Mutational analysis of a minibinder against isochorismatase hydrolase

The target was isochorismatase hydrolase from Clostridium.

Target sequence: MKKALLVIDAQEDFIGEQRNKKRFNYEEVDELVRNMNNKIRIYEKNKDEVIYIAHVLTSSFFNKKIFGYGIAGSFGAKIDKRIKIVSENYFEKQFANAFKNNNLIKFIKDNKIDEVELIGVDGTGCIAGTAKGAVHIGLKVTISNDAVGTRNIEKLLKISTKLKSFGVAYI

Starting binder sequence: SKLLEDYDEFLDILQEKIKEELKEYLGDDDFEKEDIKEKVYMLLFMGFPVLDDVDDDEKELVLKLYKKFNKEIIKFEKKIIKKYG

Folding the sequences together gives this model.
Amino acid sequence: MKKALLVIDAQEDFIGEQRNKKRFNYEEVDELVRNMNNKIRIYEKNKDEVIYIAHVLTSSFFNKKIFGYGIAGSFGAKIDKRIKIVSENYFEKQFANAFKNNNLIKFIKDNKIDEVELIGVDGTGCIAGTAKGAVHIGLKVTISNDAVGTRNIEKLLKISTKLKSFGVAYI
Amino acid sequence: SKLLEDYDEFLDILQEKIKEELKEYLGDDDFEKEDIKEKVYMLLFMGFPVLDDVDDDEKELVLKLYKKFNKEIIKFEKKIIKKYG
């Protein structure tokens, strides 16, 4: 049984010190970053895979105007400087479900990964979408509550109940 | 350019219309309004794979808003073709 940690959307636009804090109003970001780094260290020590997922949109007038985050080539699209980088495994996505990236699926299969743990942001968005995608491709899925940032806790309760019914473990 | 200025103005108006429509459906729930707004924008501008990321209980509203505002986009694009060739 092989494990990978997916570090999802831990980017300057979403958790960085210079982020739009009204829009991305995560509480206790320093603790969130610390908890993510603790998980990264555990996986590194155990020689398990660590994979970084970034939400990156093409640099078009349209994406800049409508979304205004994750723009390719921008500072905001970069992984937050406080996040520990222990591997070169890096995949970009444009949807909540990271497994829409076929190269990620290929990496999972080529490395015979059976189980993924998800950390990062947002608990009701990209974390949830990627968890659902992982279940659909037959992976065992764990979500680490203390290493996941969520803006809407009430929605998280509803979504987590649904994901648990699909076999997703919240720890 | 004048074309980009027209798009910029249209997108401002479109975003305000979507916000007003969401207020009618979701009232004072600012987090839910932002969440649904984002999903409508993703559907309008990134396409139908986004529906995989929309909860079943939200799909009816998201699709309803998509259908309404996609018509607005089509109307605007026809005006642009007429204006600039």

All structures and binding outcomes described here were predicted by computation, and none was measured in an experiment.

The first mutant carried M46W, in helix 2 of the binder, where the methionine lay against target F67, Q94 and F95. It ranked about level with the starting design, which remained the parent. The tryptophan kept target F67 and Q94, reached L57 and formed a hydrogen bond to N63, but gave up F95; elsewhere, binder F31 came to rest on target R151. The larger side chain appeared to trade one set of contacts for another of similar value.

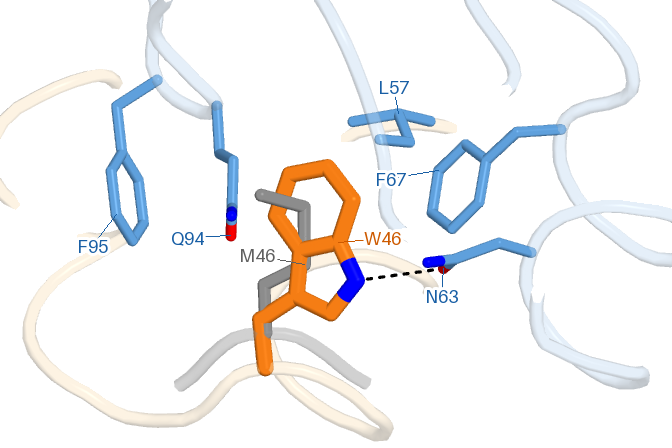
Binder mutation M46W near target L57, N63, F67, Q94 and F95, with the old side chain in gray, the new one in orange and target residues in blue. Dashes in these pictures mark polar contacts in a single prediction; the description keeps to bonds found in a majority of the models.

E32F+E38Q+D53H+E58L replaced four acidic binder residues. E32 had only grazed target N152 and K155, whereas E38 had formed a salt bridge with target R23 and a hydrogen bond to Y69. Binder D53 had hydrogen-bonded to the backbone of target A96, and E58 had paired with target K155. The mutant ranked far lower than the parent, and no reliable complex was obtained. Loss of negative charge opposite basic target residues was a plausible cause, although no single mutation could be blamed.

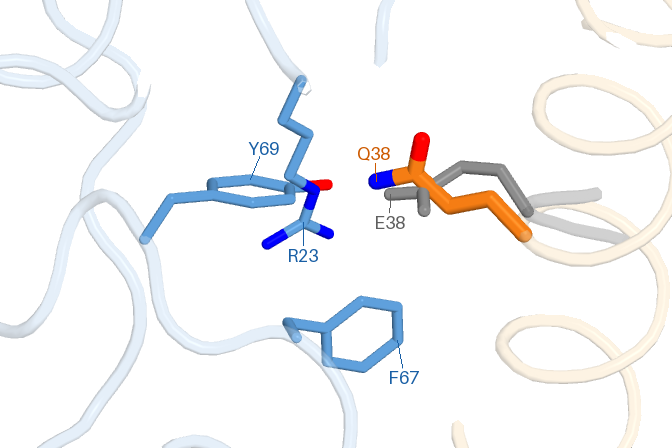
Binder mutation E38Q, superposed on the parent complex, with target R23, F67 and Y69.

In M42I+F45L+M46R+E58D, three mutations fell on the nonpolar face of binder helix 2. M42 had contacted target F67, F45 had contacted target I66, and M46 had spanned target F67, Q94 and F95. The fourth shortened the acid paired with target K155. Predicted affinity fell sharply, and the binder could not be placed with confidence. Reshaping neighboring hydrophobic side chains while adding a charge among them may have spoiled their fit.

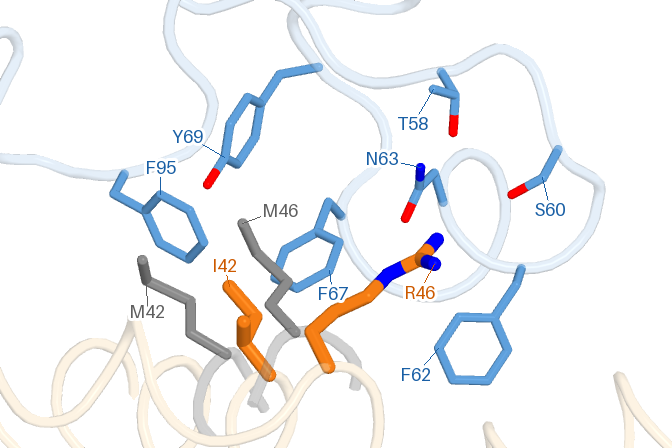
Binder mutations M46R and M42I, overlaid on the parent complex, with target residues including F62, N63, F67, Y69 and F95.

L11Q+F31V altered a leucine in binder helix 1 that nestled among target F62, K65 and I66, together with a phenylalanine that merely brushed target N25 and N152. This mutant ranked far below the parent and gave no dependable binding geometry. Since the leucine had been much more closely engaged, a polar amide in its place was the likelier cause, but the two mutations were not separated.

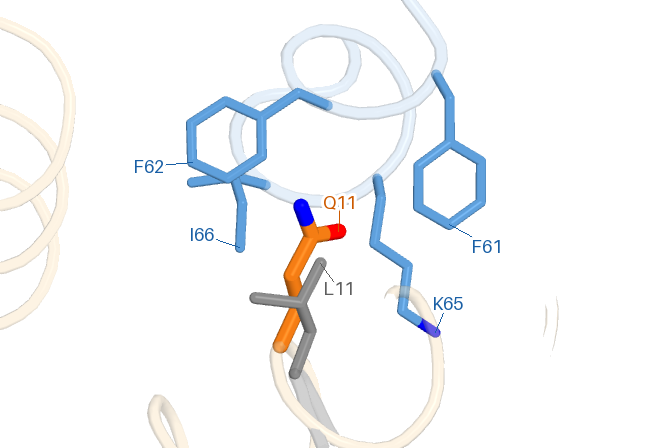
Binder mutation L11Q, superposed on the parent complex, among target F61, F62, K65 and I66.

L4R+D8E+D53F+D56S involved three binder helices. L4 and D8 had rested on target F61, with D8 also forming a salt bridge to target K65. D53 had engaged the backbone of target A96, and D56 had paired with target K162. A large fall in predicted affinity followed. The modelled complex was too uncertain for contacts to be assigned, and lost nonpolar packing, a lost hydrogen bond or a lost salt bridge could each have contributed.

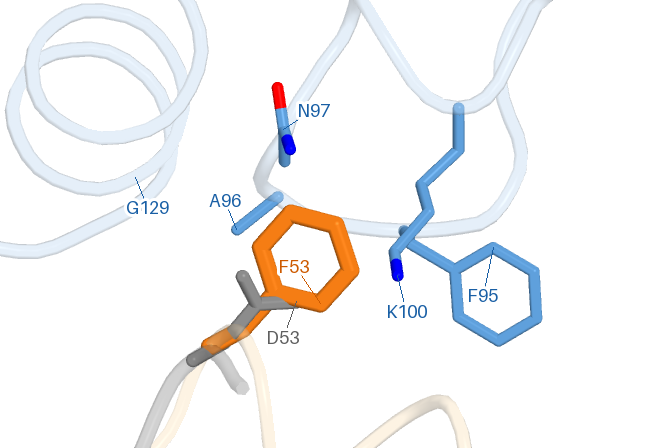
Binder mutation D53F, placed on the parent complex, near target F95, A96, N97 and K100.

The single mutation D57L replaced an aspartate in binder helix 4 that formed a salt bridge with target K158. It ranked much lower than the parent, with no well-defined placement on the target. Leucine is similar to aspartate in shape but cannot pair with lysine, which suggested that the charge or polarity of this position mattered.

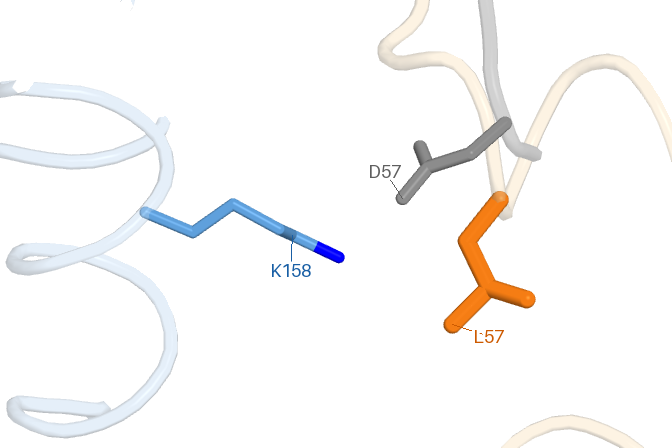
Binder mutation D57L, overlaid on the parent complex, beside target K158.

L11Y+E32Q put an aromatic ring in place of the binder leucine that touched target F62, K65 and I66, and neutralized a glutamate at the fringe of target N152 and K155. Predicted affinity fell. Binder Y11 touched the same target residues as the leucine had, while Q32 made no persistent contact. The contacts did not clearly explain the decline; a poorer fit of the bulkier, more polar tyrosine and the loss of negative charge were both possible.

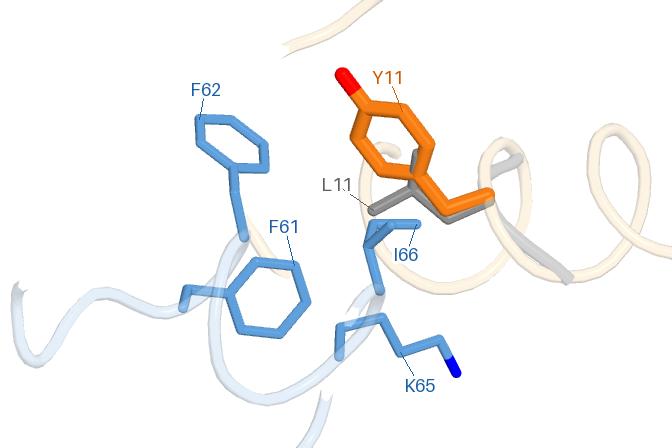
Binder mutation L11Y with target F61, F62, K65 and I66.

D53R changed only the aspartate in binder helix 3 that lay against target A96 and hydrogen-bonded to its backbone. The mutant ranked far lower, and its position on the target was unresolved. A long, positive side chain probably could not reproduce the close backbone contact of a short carboxylate. Replacing D53 could therefore also have contributed to the declines of the mutants containing D53H and D53F.

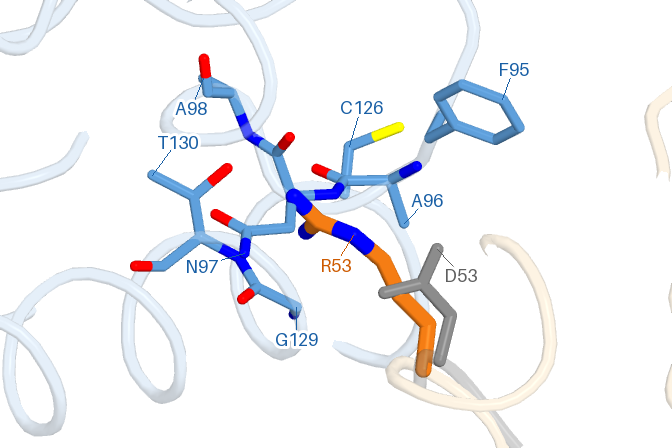
Binder mutation D53R, superposed on the parent complex, with target residues including F95, A96, N97 and G129.

F31E introduced an acid in binder helix 2, where the phenylalanine made only glancing contact with target N25 and N152. Predicted affinity was essentially unchanged, and the starting design remained the parent. The glutamate sat just as loosely beside target N25, R151 and N152. The ring thus seemed dispensable, which pointed further toward L11Q as the main liability in L11Q+F31V.

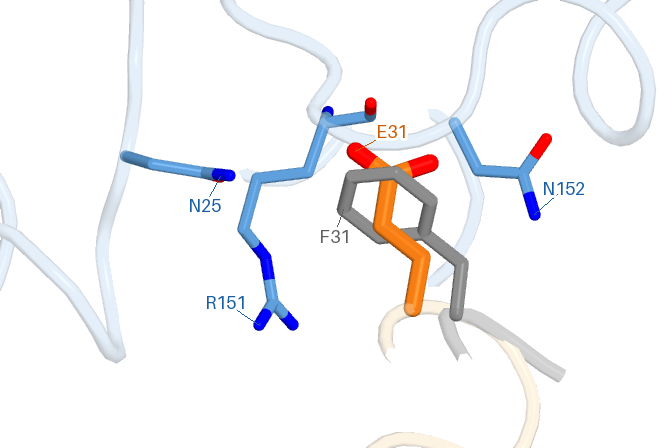
Binder mutation F31E near target N25, R151 and N152.

M42R replaced the methionine of binder helix 2 that leaned on target F67. This mutant ranked higher and became the parent. The arginine preserved the contact with target F67 and added a hydrogen bond to the backbone of Q94. Its aliphatic stem probably stood in for methionine, while its polar tip supplied a bond that methionine had not made.

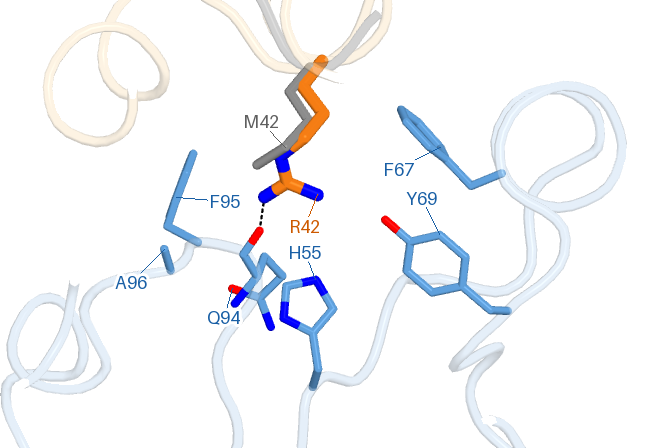
Binder mutation M42R with target H55, F67, Y69, Q94, F95 and A96.

On that background, V50A trimmed a valine in binder helix 3 that contacted target F95. Predicted affinity rose, and the mutation was carried forward with M42R. The alanine still touched target F95, and binder D53 now did so too, although binder D8 lost contact with target F61. The smaller side chain may have let helix 3 settle more closely against the target ring, and alanine's greater helix propensity could also have helped.

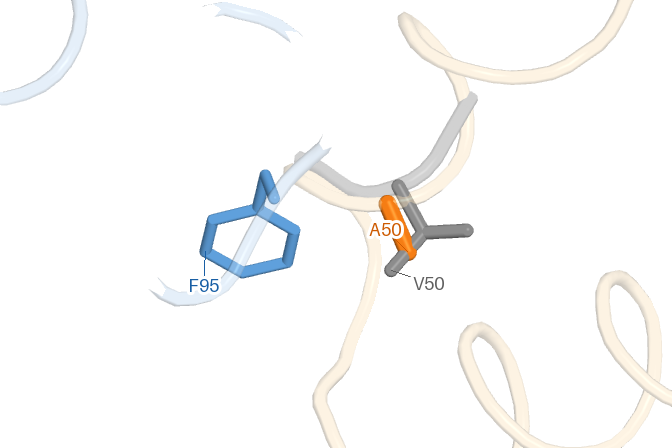
Binder mutation V50A beside target F95.

Q15M+F31N+E34D+E38D changed binder helices 1 and 2. In the parent, Q15 lay against target I66, F31 rested on target R151, and E34 scarcely reached target R23. Binder E38 paired with target R23, touched F67 and hydrogen-bonded to Y69. The combination ranked higher, and all four mutations entered the parent.

Binder M15 offered target I66 a less polar partner, and N31 hydrogen-bonded to target N25 and to both the side chain and backbone of R151. Binder D34 formed a salt bridge with target R151, as did binder D35, which left target K155. The shorter acid at binder position 38 kept its bonds to target R23 and Y69. The new polar network around target R151 was a plausible source of the gain, but no mutation was tested alone.

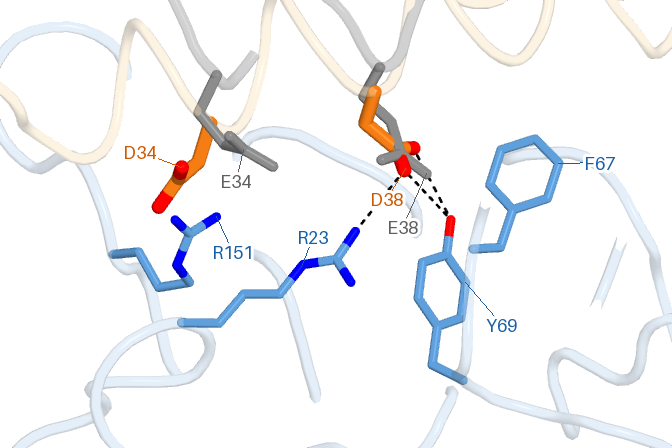
Binder mutations E38D and E34D with target R23, F67, Y69 and R151.

D29N+Y41L altered a binder loop residue with no lasting target contact and a helix 2 tyrosine that lay across target I66 and F67. With this pair, predicted affinity rose, and the mutant became the parent. Binder N29 remained unengaged, and L41 kept the tyrosine's partners. Binder D8 shifted its packing from target F61 to K65, and binder M46 lost target Q94. Leucine may have suited the nonpolar patch better, but the contacts offered no clear explanation and a contribution from D29N could not be excluded.

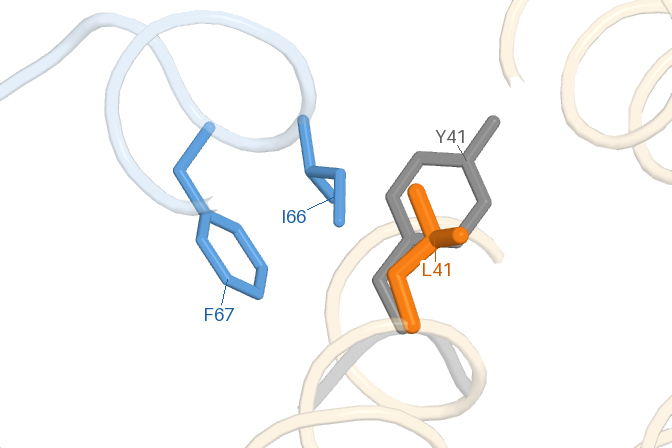
Binder mutation Y41L against target I66 and F67.

D55S replaced a binder loop aspartate that, in the current parent, formed a salt bridge with target K155. The mutant ranked lower and was not retained. The serine made no stable contact with the target; binder R42 also lost a hydrogen bond it had acquired to target Y69, while binder M46 regained target Q94. The missing charge pair was the simplest interpretation.

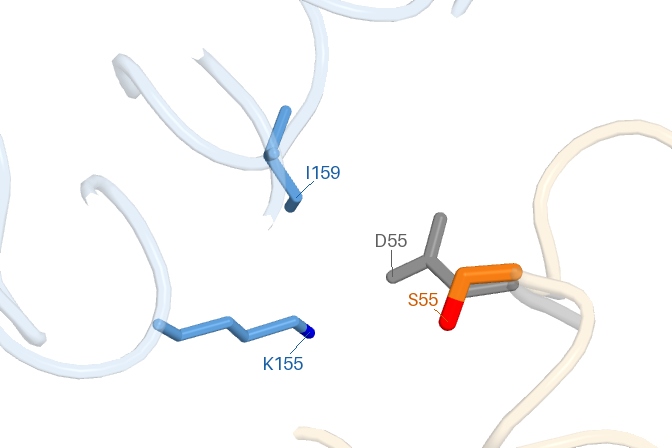
Binder mutation D55S near target K155 and I159.

F45V reduced the size of a side chain in binder helix 2 that touched target I66. The ranking hardly moved, and the parent was kept. The valine contacted target F67 instead, and the hydrogen bond from binder R42 to target Y69 was lost. A smaller nonpolar residue apparently served about as well as the ring at this position.

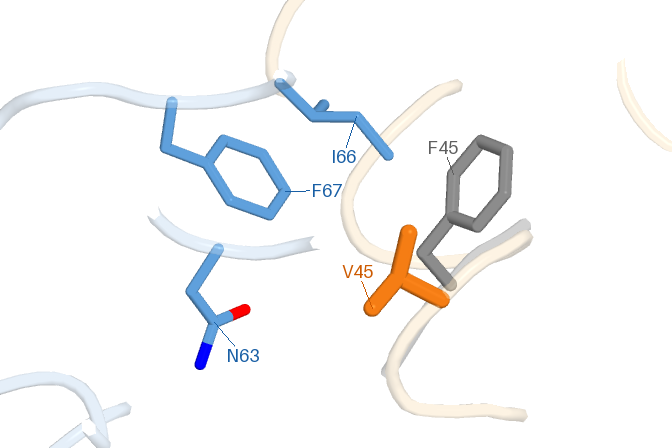
Binder mutation F45V with target N63, I66 and F67.

R42Y exchanged the binder arginine that by now lay on target F67 and hydrogen-bonded to H55, Y69 and the backbone of Q94. Predicted affinity stayed about the same, so R42 remained in the parent. The tyrosine kept the bonds to target H55 and Y69 and packed against F67 and F95, without the backbone bond. This suggested that the position rewarded nonpolar bulk ending in a hydrogen-bonding group, and that positive charge was not essential.

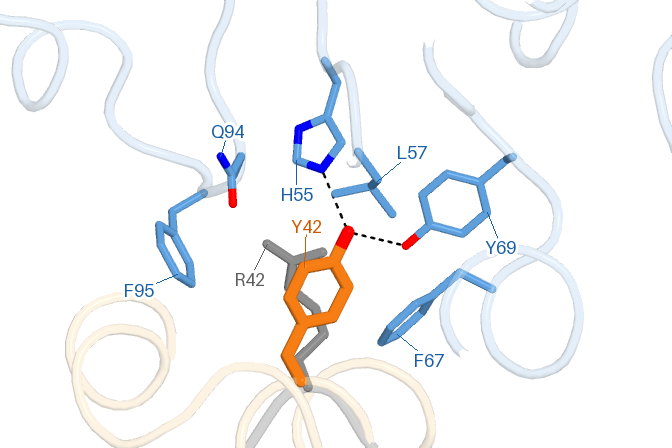
Binder mutation R42Y among target H55, L57, F67, Y69, Q94 and F95.

D38W+R42L made two positions in binder helix 2 hydrophobic. Both had touched target F67 and hydrogen-bonded to Y69; D38 had also paired with target R23, and R42 had bonded to target H55 and Q94. The mutant ranked below the parent. Binder W38 lay against target H55 and F67, and L42 against target F67 and F95, but the polar bonds of both positions were gone. Helix 1 contacts also shifted, with binder Y7 losing target F61. Added packing apparently did not repay the lost salt bridge and hydrogen bonds, though the share of each mutation was unknown.

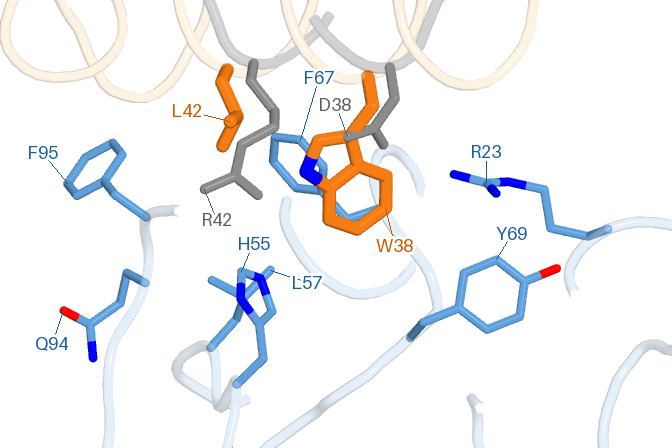
Binder mutations R42L and D38W with target residues including R23, H55, F67, Y69 and F95.

L11E placed a carboxylate where the binder leucine was surrounded by target F61, F62, K65 and I66. Predicted affinity fell steeply. The glutamate still touched target F62, K65 and I66, but formed no salt bridge with the lysine. Target F61 lost contact with binder positions 4, 7 and 11, and target F62 lost binder Y7 while gaining F45. A charge in this largely hydrophobic patch was probably costly to desolvate and loosened the packing of helix 1.

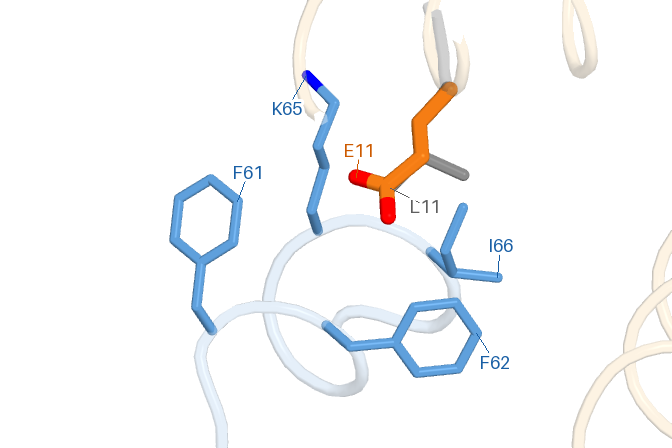
Binder mutation L11E among target F61, F62, K65 and I66.

The best design overall was the parent carrying Q15M+D29N+F31N+E34D+E38D+Y41L+M42R+V50A. It ranked far higher than the starting design, and its interface was predicted with confidence.

Final binder sequence: SKLLEDYDEFLDILMEKIKEELKEYLGDNDNEKDDIKDKVLRLLFMGFPALDDVDDDEKELVLKLYKKFNKEIIKFEKKIIKKYG

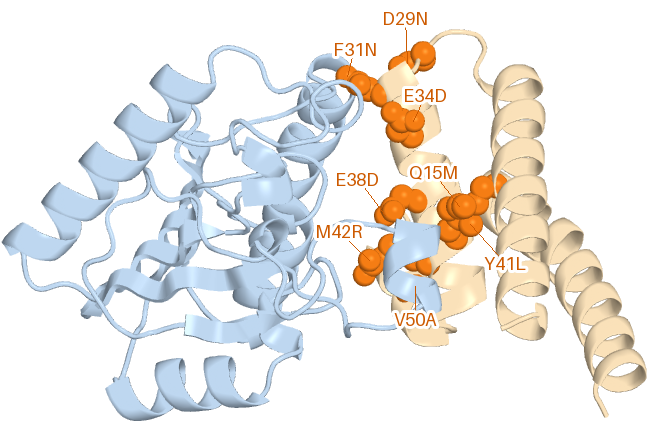
The whole final complex, with the target in pale blue, the binder in pale orange and side chains that differ from the starting design as orange spheres.

Taken together, the predictions favored a binder that covered target F61, F62, I66, F67 and F95 with nonpolar side chains of moderate size. Leucine was preferred at binder position 11 and alanine over valine at position 50, while M15 and L41 belonged to favorable combinations. Binder positions 45 and 46 tolerated valine and tryptophan, respectively, without gain. At binder position 42, arginine and tyrosine were about equally favored, each packing against target F67 while hydrogen-bonding to H55 and Y69.

Around this core, the predictions favored polar and especially acidic residues. Binder position 38 supplied an acid for target R23 and Y69, binder N31 and D35 engaged target R151, and binder D53 met the backbone of target A96. Single mutants supported D53, as well as the pairing of binder D55 with target K155 and of binder D57 with target K158. Binder D52, D56 and E58 paired with target K100, K162 and K155, respectively, but were not tested alone. The changes to avoid, on these predictions, were a charge at binder position 11 (and probably any polar or bulky residue there), a large or basic residue at 53, removal of the acid at 55 or 57, and the joint replacement of 38 and 42 by hydrophobic side chains.